Target, a STAS domain-containing protein from Halobacillus: MALMTSDLTMTDALNSIGENILLADLNYDLVWMNDEAKNLFTKIAPMFGYEHVNDLIGENMDNFYTDSLKKQDRMERLNKKHQVRINIKNKFVADTVITPMKNAEGETSYYTIMLMDVTTKAEEEERKDHLIESLSIPILKVWDHAVAIPLIGDLDEKRVDHLISSLLKECTEGDIQYALIDLSGIHKFNDQFSRHLKQLNQSLQLVGTECLVVGITPKLALTFQYFDKGLKTFKNTYAGLRYIIQYDS

Starting design, a 67-residue minibinder: SLEELVQMVLTESEDQLVAKFLSEKDLSDVYFMYFGNGNSKPKGVPIDEDLLREFIRQLKAEMEADQ

Folding the sequences together gives this model.
């Protein structure tokens, strides 16, 4: 009774963890997988040309690394615990922890590999990065204490909010005194655009940055005066910069 | 109103629009906004009629393209 109740198999323990556990030999060849890892590798075995997950036993673990990681010194990877992120055909992303398993004599006998599926987390990170890029309007330093902001396409609430946040950060960190808002890429002028431009100007005034408008067309000039007569306008960026340089000198 | 300005540009001749830009302060202000520096109306500087006509031709072309 007592001896039987204390006898849990290592396999039972490793299958109860709910993580993907693998063992590799000293050559980095896979020699064992727990049940969770077998389920995972059933999904990815066809990517490497195998029909069954058991065909992955004997494969070298370097086959799952990127080309840059394959060039890394193998001795350094084999001597200590390390962590690497594996990306397989953009369909599976895992964080792996590889630990040398020592025998009683202190010598490495196997490598324990734990894989954490982070595919959803990696997809969320990529989605966030794409969203940030799609909302970004460039802020270009064009002179001492002066930036230019080329507006291209339609201004919507999300793009305006992102621009204001970025400008306020830039203005406080870089002591920006002038912002040249370039409208040469704007083809639609409506009440919403006018409201957004007013919001941008008011936000910049709070941090001491003067908003200058450049790149207006005849149509924009005719309609613009009905929405915001308080903004200084210039035909192009050169004229705006000349004003900044002469006024500050 | 903006719609009234659009109809004015689309329907009136170049000569009629030149006369309005030379005589109406709101329209002369648009000329100086477009050609000036910093939206300033320089005292004593007359409107250059050749530049005004080119501005009006471009303005008509832009509004006709929007139709």
């Amino acid at each position: 009774m007592a001896l039987m109740t204390s006898d849990l198999t290592m396999t039972d323990a490793l299958n109860s963890i709910g993580e993907n556990i693998l063992l590799a030999d000293l050559n980095y060849d896979l020699v064992w997988m727990n049940d969770e890892a077998k389920n995972l590798f059933t999904k990815i075995a066809p990517m490497f040309g195998y029909e069954h997950v058991n065909d992955l036993i004997g494969e070298n673990m370097d086959n799952f690394y990127t080309d840059s990681l394959k060039k890394q010194d193998r001795m350094e990877r084999l001597n200590k615990k390390h962590q690497v992120r594996i990306n397989i055909k953009n369909k599976f992303v895992a964080d792996t922890v590889i630990t040398p398993m020592k025998n009683a004599e202190g010598e490495t006998s196997y490598y324990t590999i734990m894989l954490m599926d982070v595919t959803t987390k990696a997809e969320e990170e990529e989605r966030k990065d794409h969203l940030i890029e799609s909302l970004s309007i460039p802020i270009l330093k064009v002179w001492d204490h002066a930036v230019a902001i080329p507006l291209i396409g339609d201004l919507d609430e999300k793009r305006v909010d992102h621009l204001i946040s970025s400008l306020l950060k830039e203005c406080t960190e870089g002591d920006i005194q002038y912002a040249l808002i370039d409208l040469s890429g704007i083809h639609k002028f409506n009440d919403q655009f006018s409201r957004h431009l007013k919001q941008l100007n008011q936000s910049l005034q709070l941090v001491g940055t003067e908003c200058l408008v450049v790149g207006i067309t005849p149509k924009l000039a005719l309609t613009f005066q009905y929405f915001d007569k308080g903004l200084k306008t210039f035909k192009n960026t050169y004229a705006g910069l000349r004003y900044i340089i002469q006024y500050d000198s | 109103s903006l719609e009234e300005l659009v109809q004015m540009v689309l329907t009136e001749s170049e000569d009629q629009l030149v006369a309005k830009f030379l005589s109406e302060k709101d329209l002369s202000d648009v000329y100086f906004m477009y050609f000036g520096n910093g939206n300033s109306k320089p005292k004593g500087v007359p409107i250059d009629e050749d530049l005004l006509r080119e501005f009006i031709r471009q303005l008509k072309a832009e509004m006709e393209a929007d139709q």

The site lay near the target's C-terminus, on a helical stretch from Pro218 to Tyr226 and the loops flanking it. Binder helix 1 set Leu2 and Leu5 against target Leu222, Thr223 and Tyr226. From binder helix 3, Val30, Met33 and Tyr34 gathered around target Ala221. From binder helix 4, Phe55, Gln58 and Leu59 covered target Pro218, while Glu62 and Asp66 engaged target Lys219.

All structures and effects described here are a model's predictions, plausible but untested by experiment. Each candidate was built on the baseline, the best design up to that point.

The first candidate, L59R+E62H, was predicted to bind far less strongly than the starting baseline. Binder Leu59 had rested against target Pro218, Lys219 and Leu222, and binder Glu62 had hydrogen-bonded to the Lys219 backbone. No reliable pose emerged. Adding a positive charge and removing a negative one beside a lysine may both have hurt.

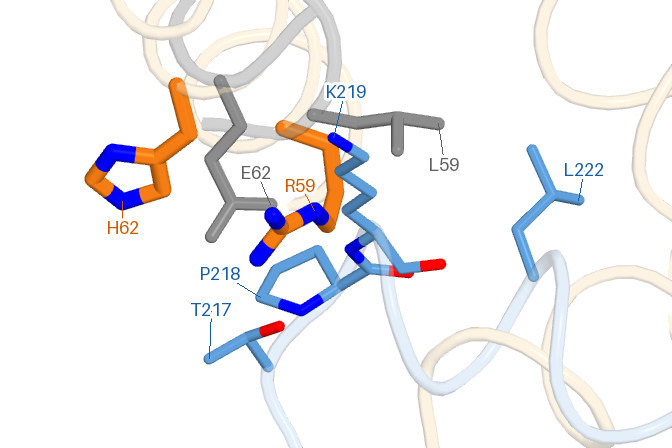
L59R+E62H laid onto the earlier pose, with old side chains gray, new ones orange, and target Thr217, Pro218, Lys219 and Leu222 blue. These views use one predicted model apiece and draw its polar contacts as dashes; the text counts only contacts that most of the models share.

Grafting V30L+F55D onto the baseline greatly loosened its predicted grip. Binder Val30 had fitted against target Ala221, Leu222 and Gln225, and binder Phe55 against Pro218. The candidate could not be placed with confidence. Leucine may have crowded its slot, or aspartate may have been a poor partner for the nonpolar proline ring.

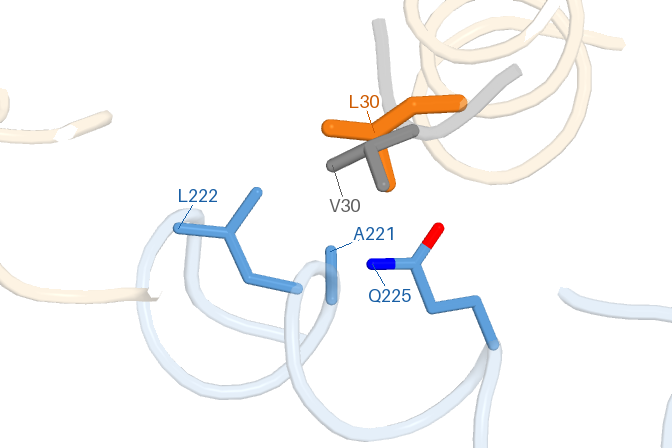
V30L beside target Ala221, Leu222 and Gln225.

M33R+N39E was predicted to be a better binder than the baseline. Binder Met33 had leaned on target Ala221, Gln225 and Thr233. Arg33 lay against target Ala221, Phe224 and Thr233 and hydrogen-bonded to Gln225, Thr233 and the backbones of Lys229 and Leu231. Its long stem and donor-rich tip seemed suited to the loop's backbone carbonyls. Binder residue 39 only grazed the target before and after. Both changes were carried forward, their contributions unseparated.

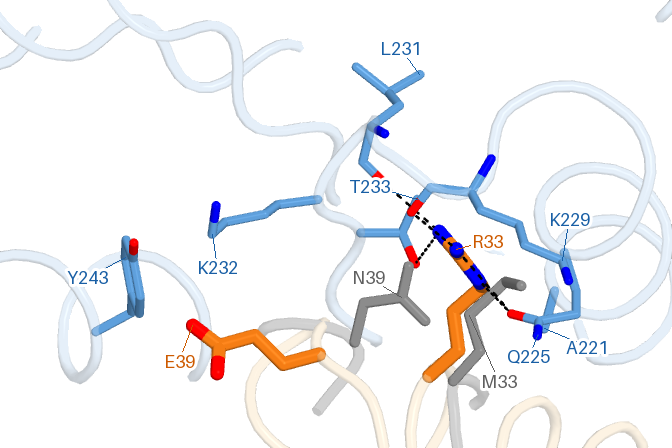
M33R+N39E among target Ala221, Gln225, Lys229, Leu231, Lys232 and Thr233.

The modelled interaction of L5E roughly kept the strength of the baseline. Like the leucine, binder Glu5 touched target Leu222, and it added packing with Tyr226 and hydrogen bonds to Gln225 and Tyr226. Binder Arg33, however, lost its bonds to target Gln225, Lys229 and Leu231, perhaps cancelling the gain. The baseline stayed.

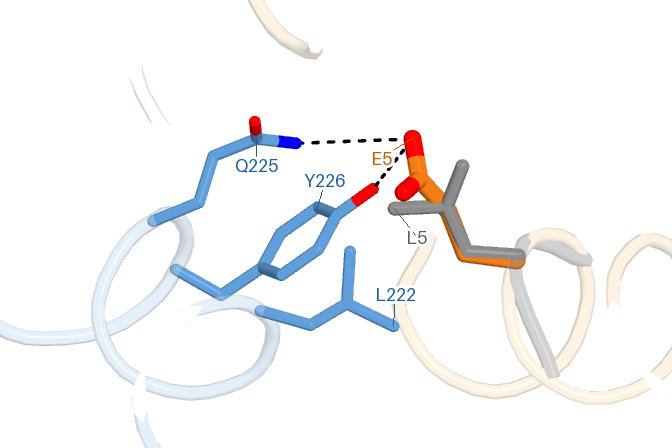
L5E near target Leu222, Gln225 and Tyr226, with the old binder laid onto the new pose.

When D29Q+L59Y was assessed, its computed binding fell far below the baseline's. Binder residue 29 still only skimmed target Gln225. Binder Tyr59 kept leucine's contacts with target Pro218 and Lys219 and reached Leu222, but binder Arg33 lost a hydrogen bond to target Thr233, and binder Glu62 its packing against Thr217. The larger ring may have disturbed the fit.

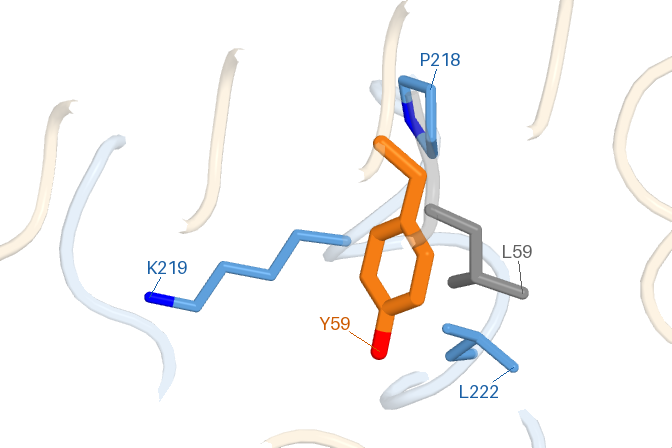
L59Y beside target Pro218, Lys219 and Leu222.

Adding N37Q+Q58Y to the baseline sharply weakened its modelled hold. Binder Asn37 had sat at the fringe, near target Thr233, Phe234 and Tyr243, while binder Gln58 had rested on Pro218. With no trustworthy pose for the candidate, the cause remained unclear.

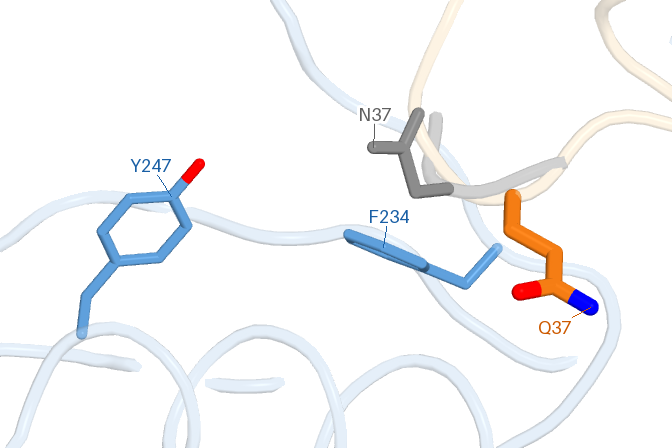
N37Q with target Phe234 and Tyr247.

D26T+E62V was a worse predicted binder than the baseline. Binder residue 26 remained marginal. Binder Val62 still touched target Lys219 but lacked glutamate's hydrogen bonds to Thr217 and the Lys219 backbone, which a hydrocarbon side chain cannot make. Binder Arg33 also lost its bonds to target Gln225 and Lys229. These losses probably outweighed the contacts gained elsewhere.

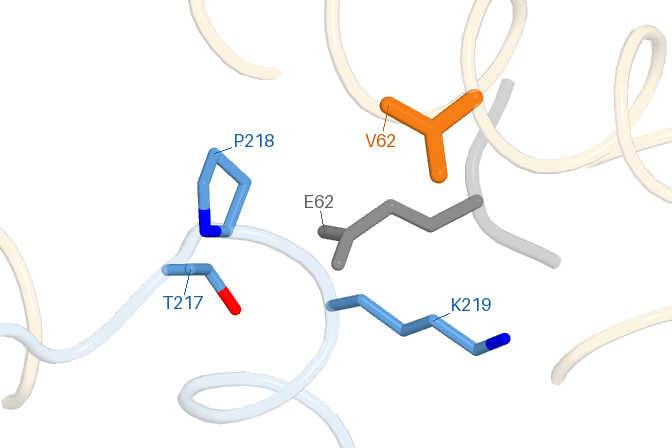
E62V beside target Thr217, Pro218 and Lys219.

The computed interaction of L2F+E62Y lost much of the baseline's strength. Binder Leu2 had lain against target Phe227, and binder Glu62 had bonded to Thr217 and Lys219. The model found no convincing arrangement. Losing the carboxylate, or accommodating either new ring, could have been responsible.

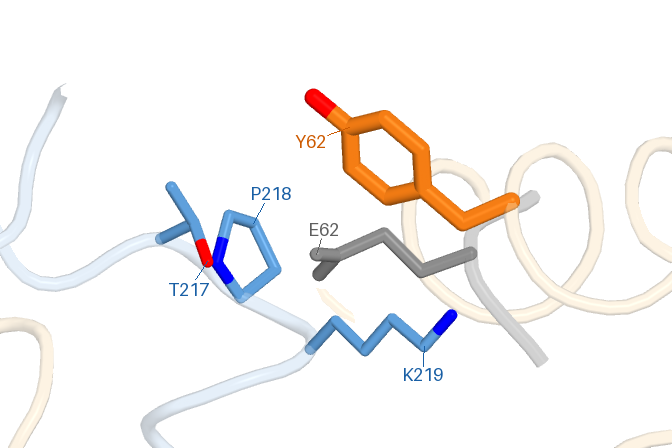
E62Y with target Thr217, Pro218 and Lys219.

R33Y+G36Y was predicted to bind far more weakly than the baseline. The binder adopted a different pose, in which its Tyr33 merely brushed target Ser136, Ile137 and Ile139, and its Tyr36 brushed Ile132 and His162. The arginine's hydrogen bonds to the target loop were gone. Replacing the flexible binder Gly36, formerly near target Phe234, may also have strained the binder's own loop.

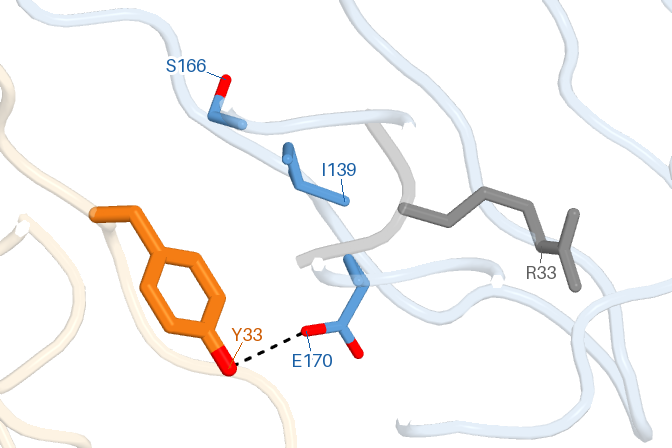
R33Y with target Ile139, Ser166 and Glu170, the old binder laid onto the new pose.

Grafting M63L onto the baseline left its predicted grip about the same. Binder Met63 had hardly reached target Leu222, whereas Leu63 settled against Lys219. Binder Leu2 and Phe55 gained packing, but Arg33 gave up its bonds to target Gln225 and Lys229 while bonding to the Ala221 backbone. The exchange looked even, and the change was not kept.

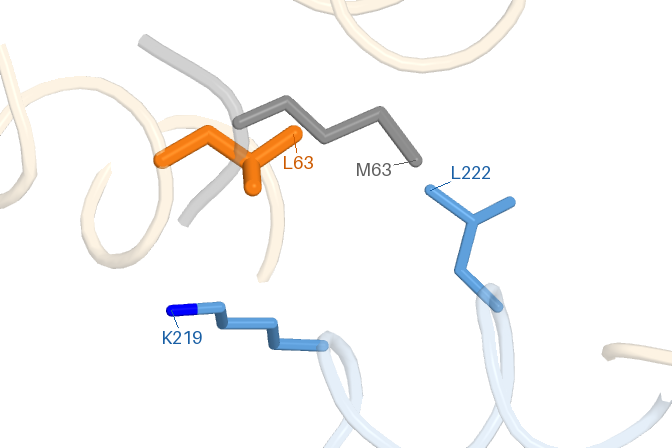
M63L beside target Lys219 and Leu222.

In the model, N37F+E62K was a far worse binder than the baseline. No dependable pose was obtained. Binder Asn37 had been peripheral, but the change at binder position 62 replaced a hydrogen-bond acceptor with a positive charge next to target Lys219. Repulsion was a plausible cause, though the phenylalanine could have contributed.

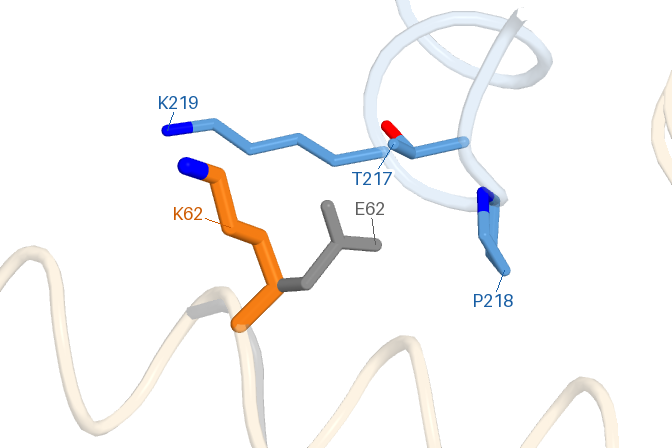
E62K laid onto the earlier pose, beside target Thr217, Pro218 and Lys219.

The predicted interaction of L5E+V9I gained strength over the baseline. Binder Glu5 kept the contact with target Leu222 and both packed against and hydrogen-bonded to Tyr226. Binder Ile9 just reached target Leu222, where valine had made no lasting contact. Since L5E alone had been neutral, isoleucine apparently tipped the balance, at least alongside glutamate. Its faint contact explained little, although binder Arg33 kept its bonds this time. Both changes entered the baseline.

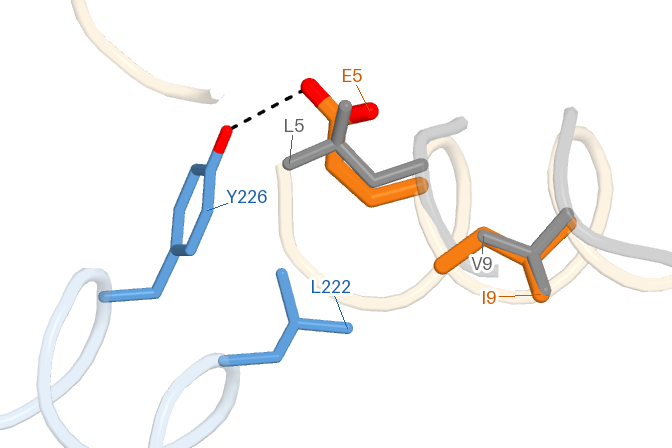
L5E+V9I beside target Leu222 and Tyr226.

Binding computed for E5F+D66H was far weaker than for the baseline. Binder Phe5 still met target Tyr226 but lost the hydrogen bond to it and the contact with Leu222. Binder His66 scarcely reached target Lys219, with which aspartate had formed a salt bridge. Either lost polar link could have mattered.

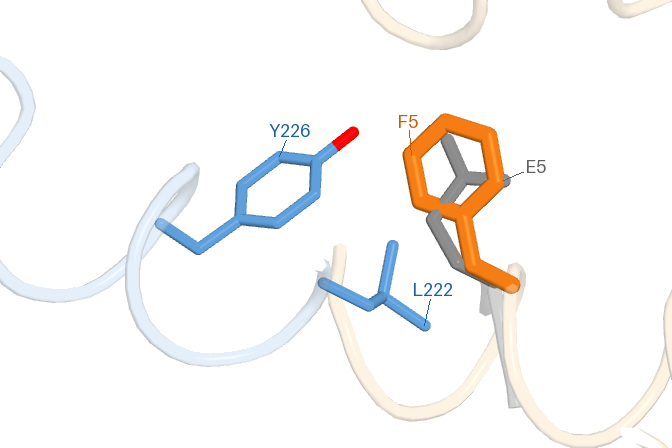
E5F with target Leu222 and Tyr226.

Introducing D26E+M63F left the baseline's modelled hold essentially unchanged. Binder residue 26 traded a salt bridge with target Lys229 for a hydrogen bond from its own backbone to Gln225. Binder Phe63 pressed on target Lys219 and Leu222, which methionine had only skimmed. Gains and losses may have balanced, and neither change was retained.

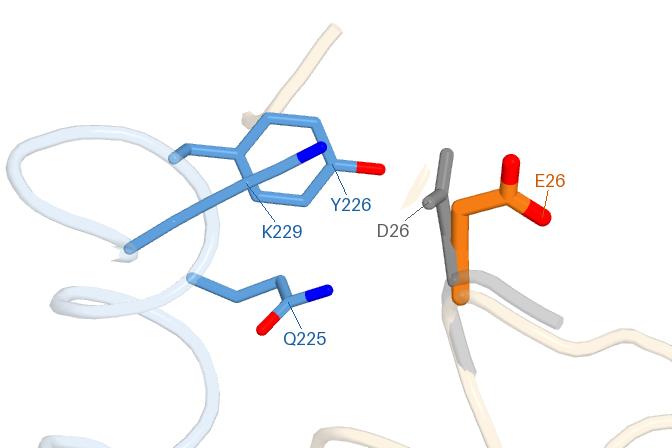
D26E near target Gln225, Tyr226 and Lys229.

F55W was predicted to be a worse binder than the baseline. Both rings at binder position 55 lay against target Pro218, so the contacts did not explain the drop. The bulkier indole may simply have fitted less well.

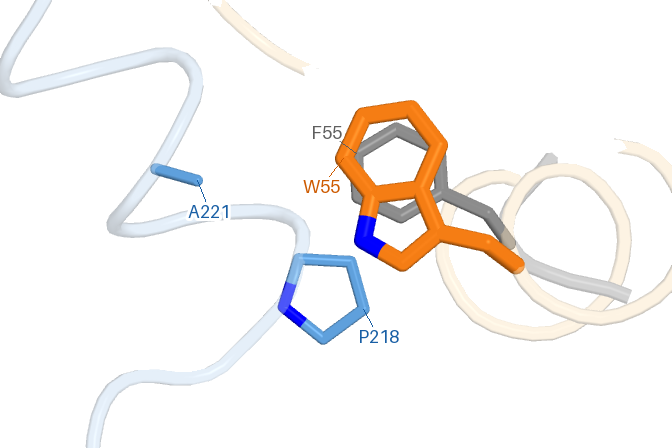
F55W beside target Pro218 and Ala221.

The modelled interaction of R33Q+P46E lost strength against the baseline. Binder Gln33 hydrogen-bonded to target Gln225, Leu231 and Thr233, but lacked arginine's contact with Phe224 and its bond to the Lys229 backbone. The salt bridge from binder Asp26 to target Lys229 also disappeared. Glutamine's shorter reach was a likely factor, though losing binder Pro46, away from the interface, could have acted through the fold.

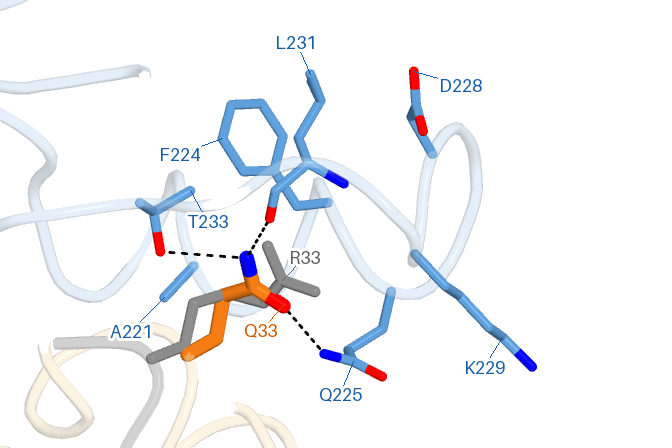
R33Q among target Ala221, Phe224, Gln225, Lys229, Leu231 and Thr233.

E39N, a return to the starting residue, was predicted to bind more strongly than the baseline. Binder Glu39 had only grazed target Tyr247. Asn39 lay against target Lys232 and hydrogen-bonded to Thr233 and to the backbones of Leu231 and Thr233. A short amide that both donates and accepts probably suited this loop better than a carboxylate. Although binder Asp26 lost its salt bridge, the change was kept. It also suggested that M33R had driven the earlier joint gain.

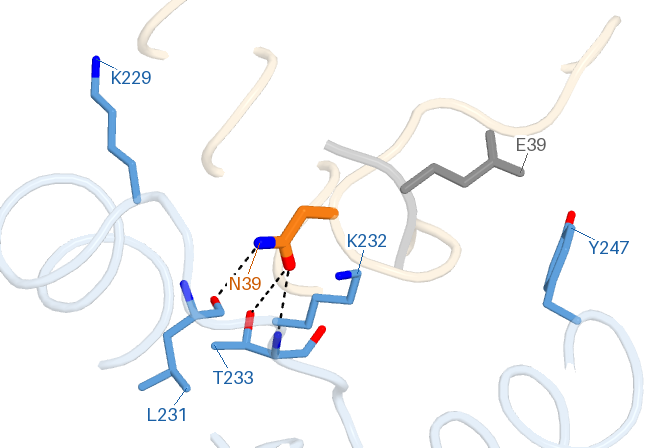
E39N with target Lys229, Leu231, Lys232, Thr233 and Tyr247.

Grafting S1R onto the baseline greatly loosened its predicted grip. Binder Arg1 rested on target Tyr226, which serine had scarcely reached. That added contact offered no explanation for so large a loss.

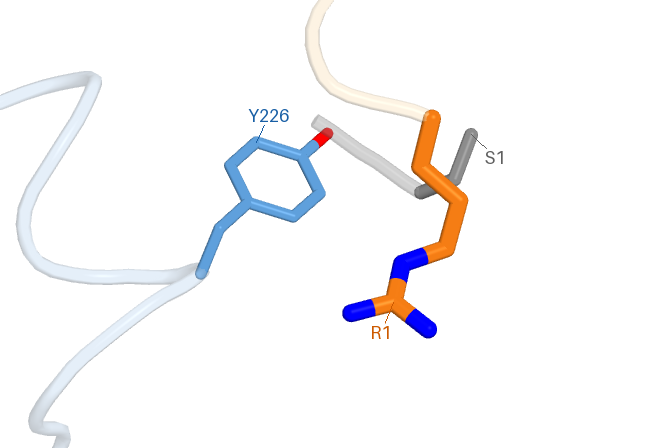
S1R beside target Tyr226.

The best design overall carried L5E+V9I+M33R and was predicted, with a confident interface, to bind far better than the start: SLEEEVQMILTESEDQLVAKFLSEKDLSDVYFRYFGNGNSKPKGVPIDEDLLREFIRQLKAEMEADQ

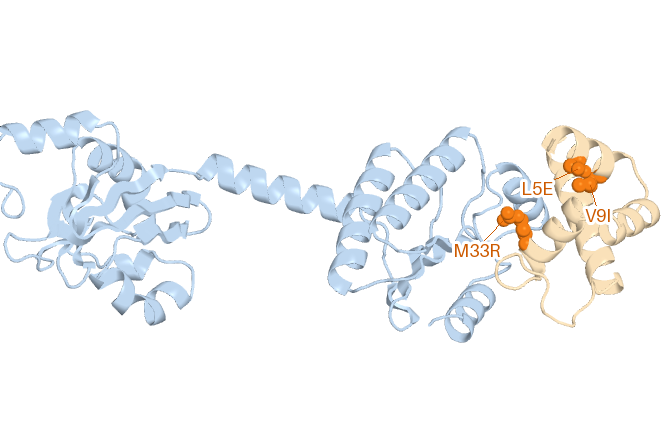
The final complex, target pale blue and binder pale orange, with side chains that differ from the start as orange spheres.

The predictions favored a binder with a nonpolar center and polar edges. Binder Val30, Tyr34, Phe55 and Leu59 covered the patch around target Pro218, Ala221 and Leu222. For the target loop from Asp228 to Thr233, they favored side chains able to bond to its backbone: a long arginine at binder position 33 and a compact asparagine at 39. Near target Leu222 and Tyr226, they favored binder Glu5 paired with Ile9, and around target Lys219, the acidic binder Glu62 and Asp66.

They argued against tryptophan at binder position 55, glutamate at 39 and arginine at 1. Less certainly, because these changes came in pairs, they also argued against added bulk or charge in the central patch, and against replacing binder Arg33 or the acids facing target Lys219.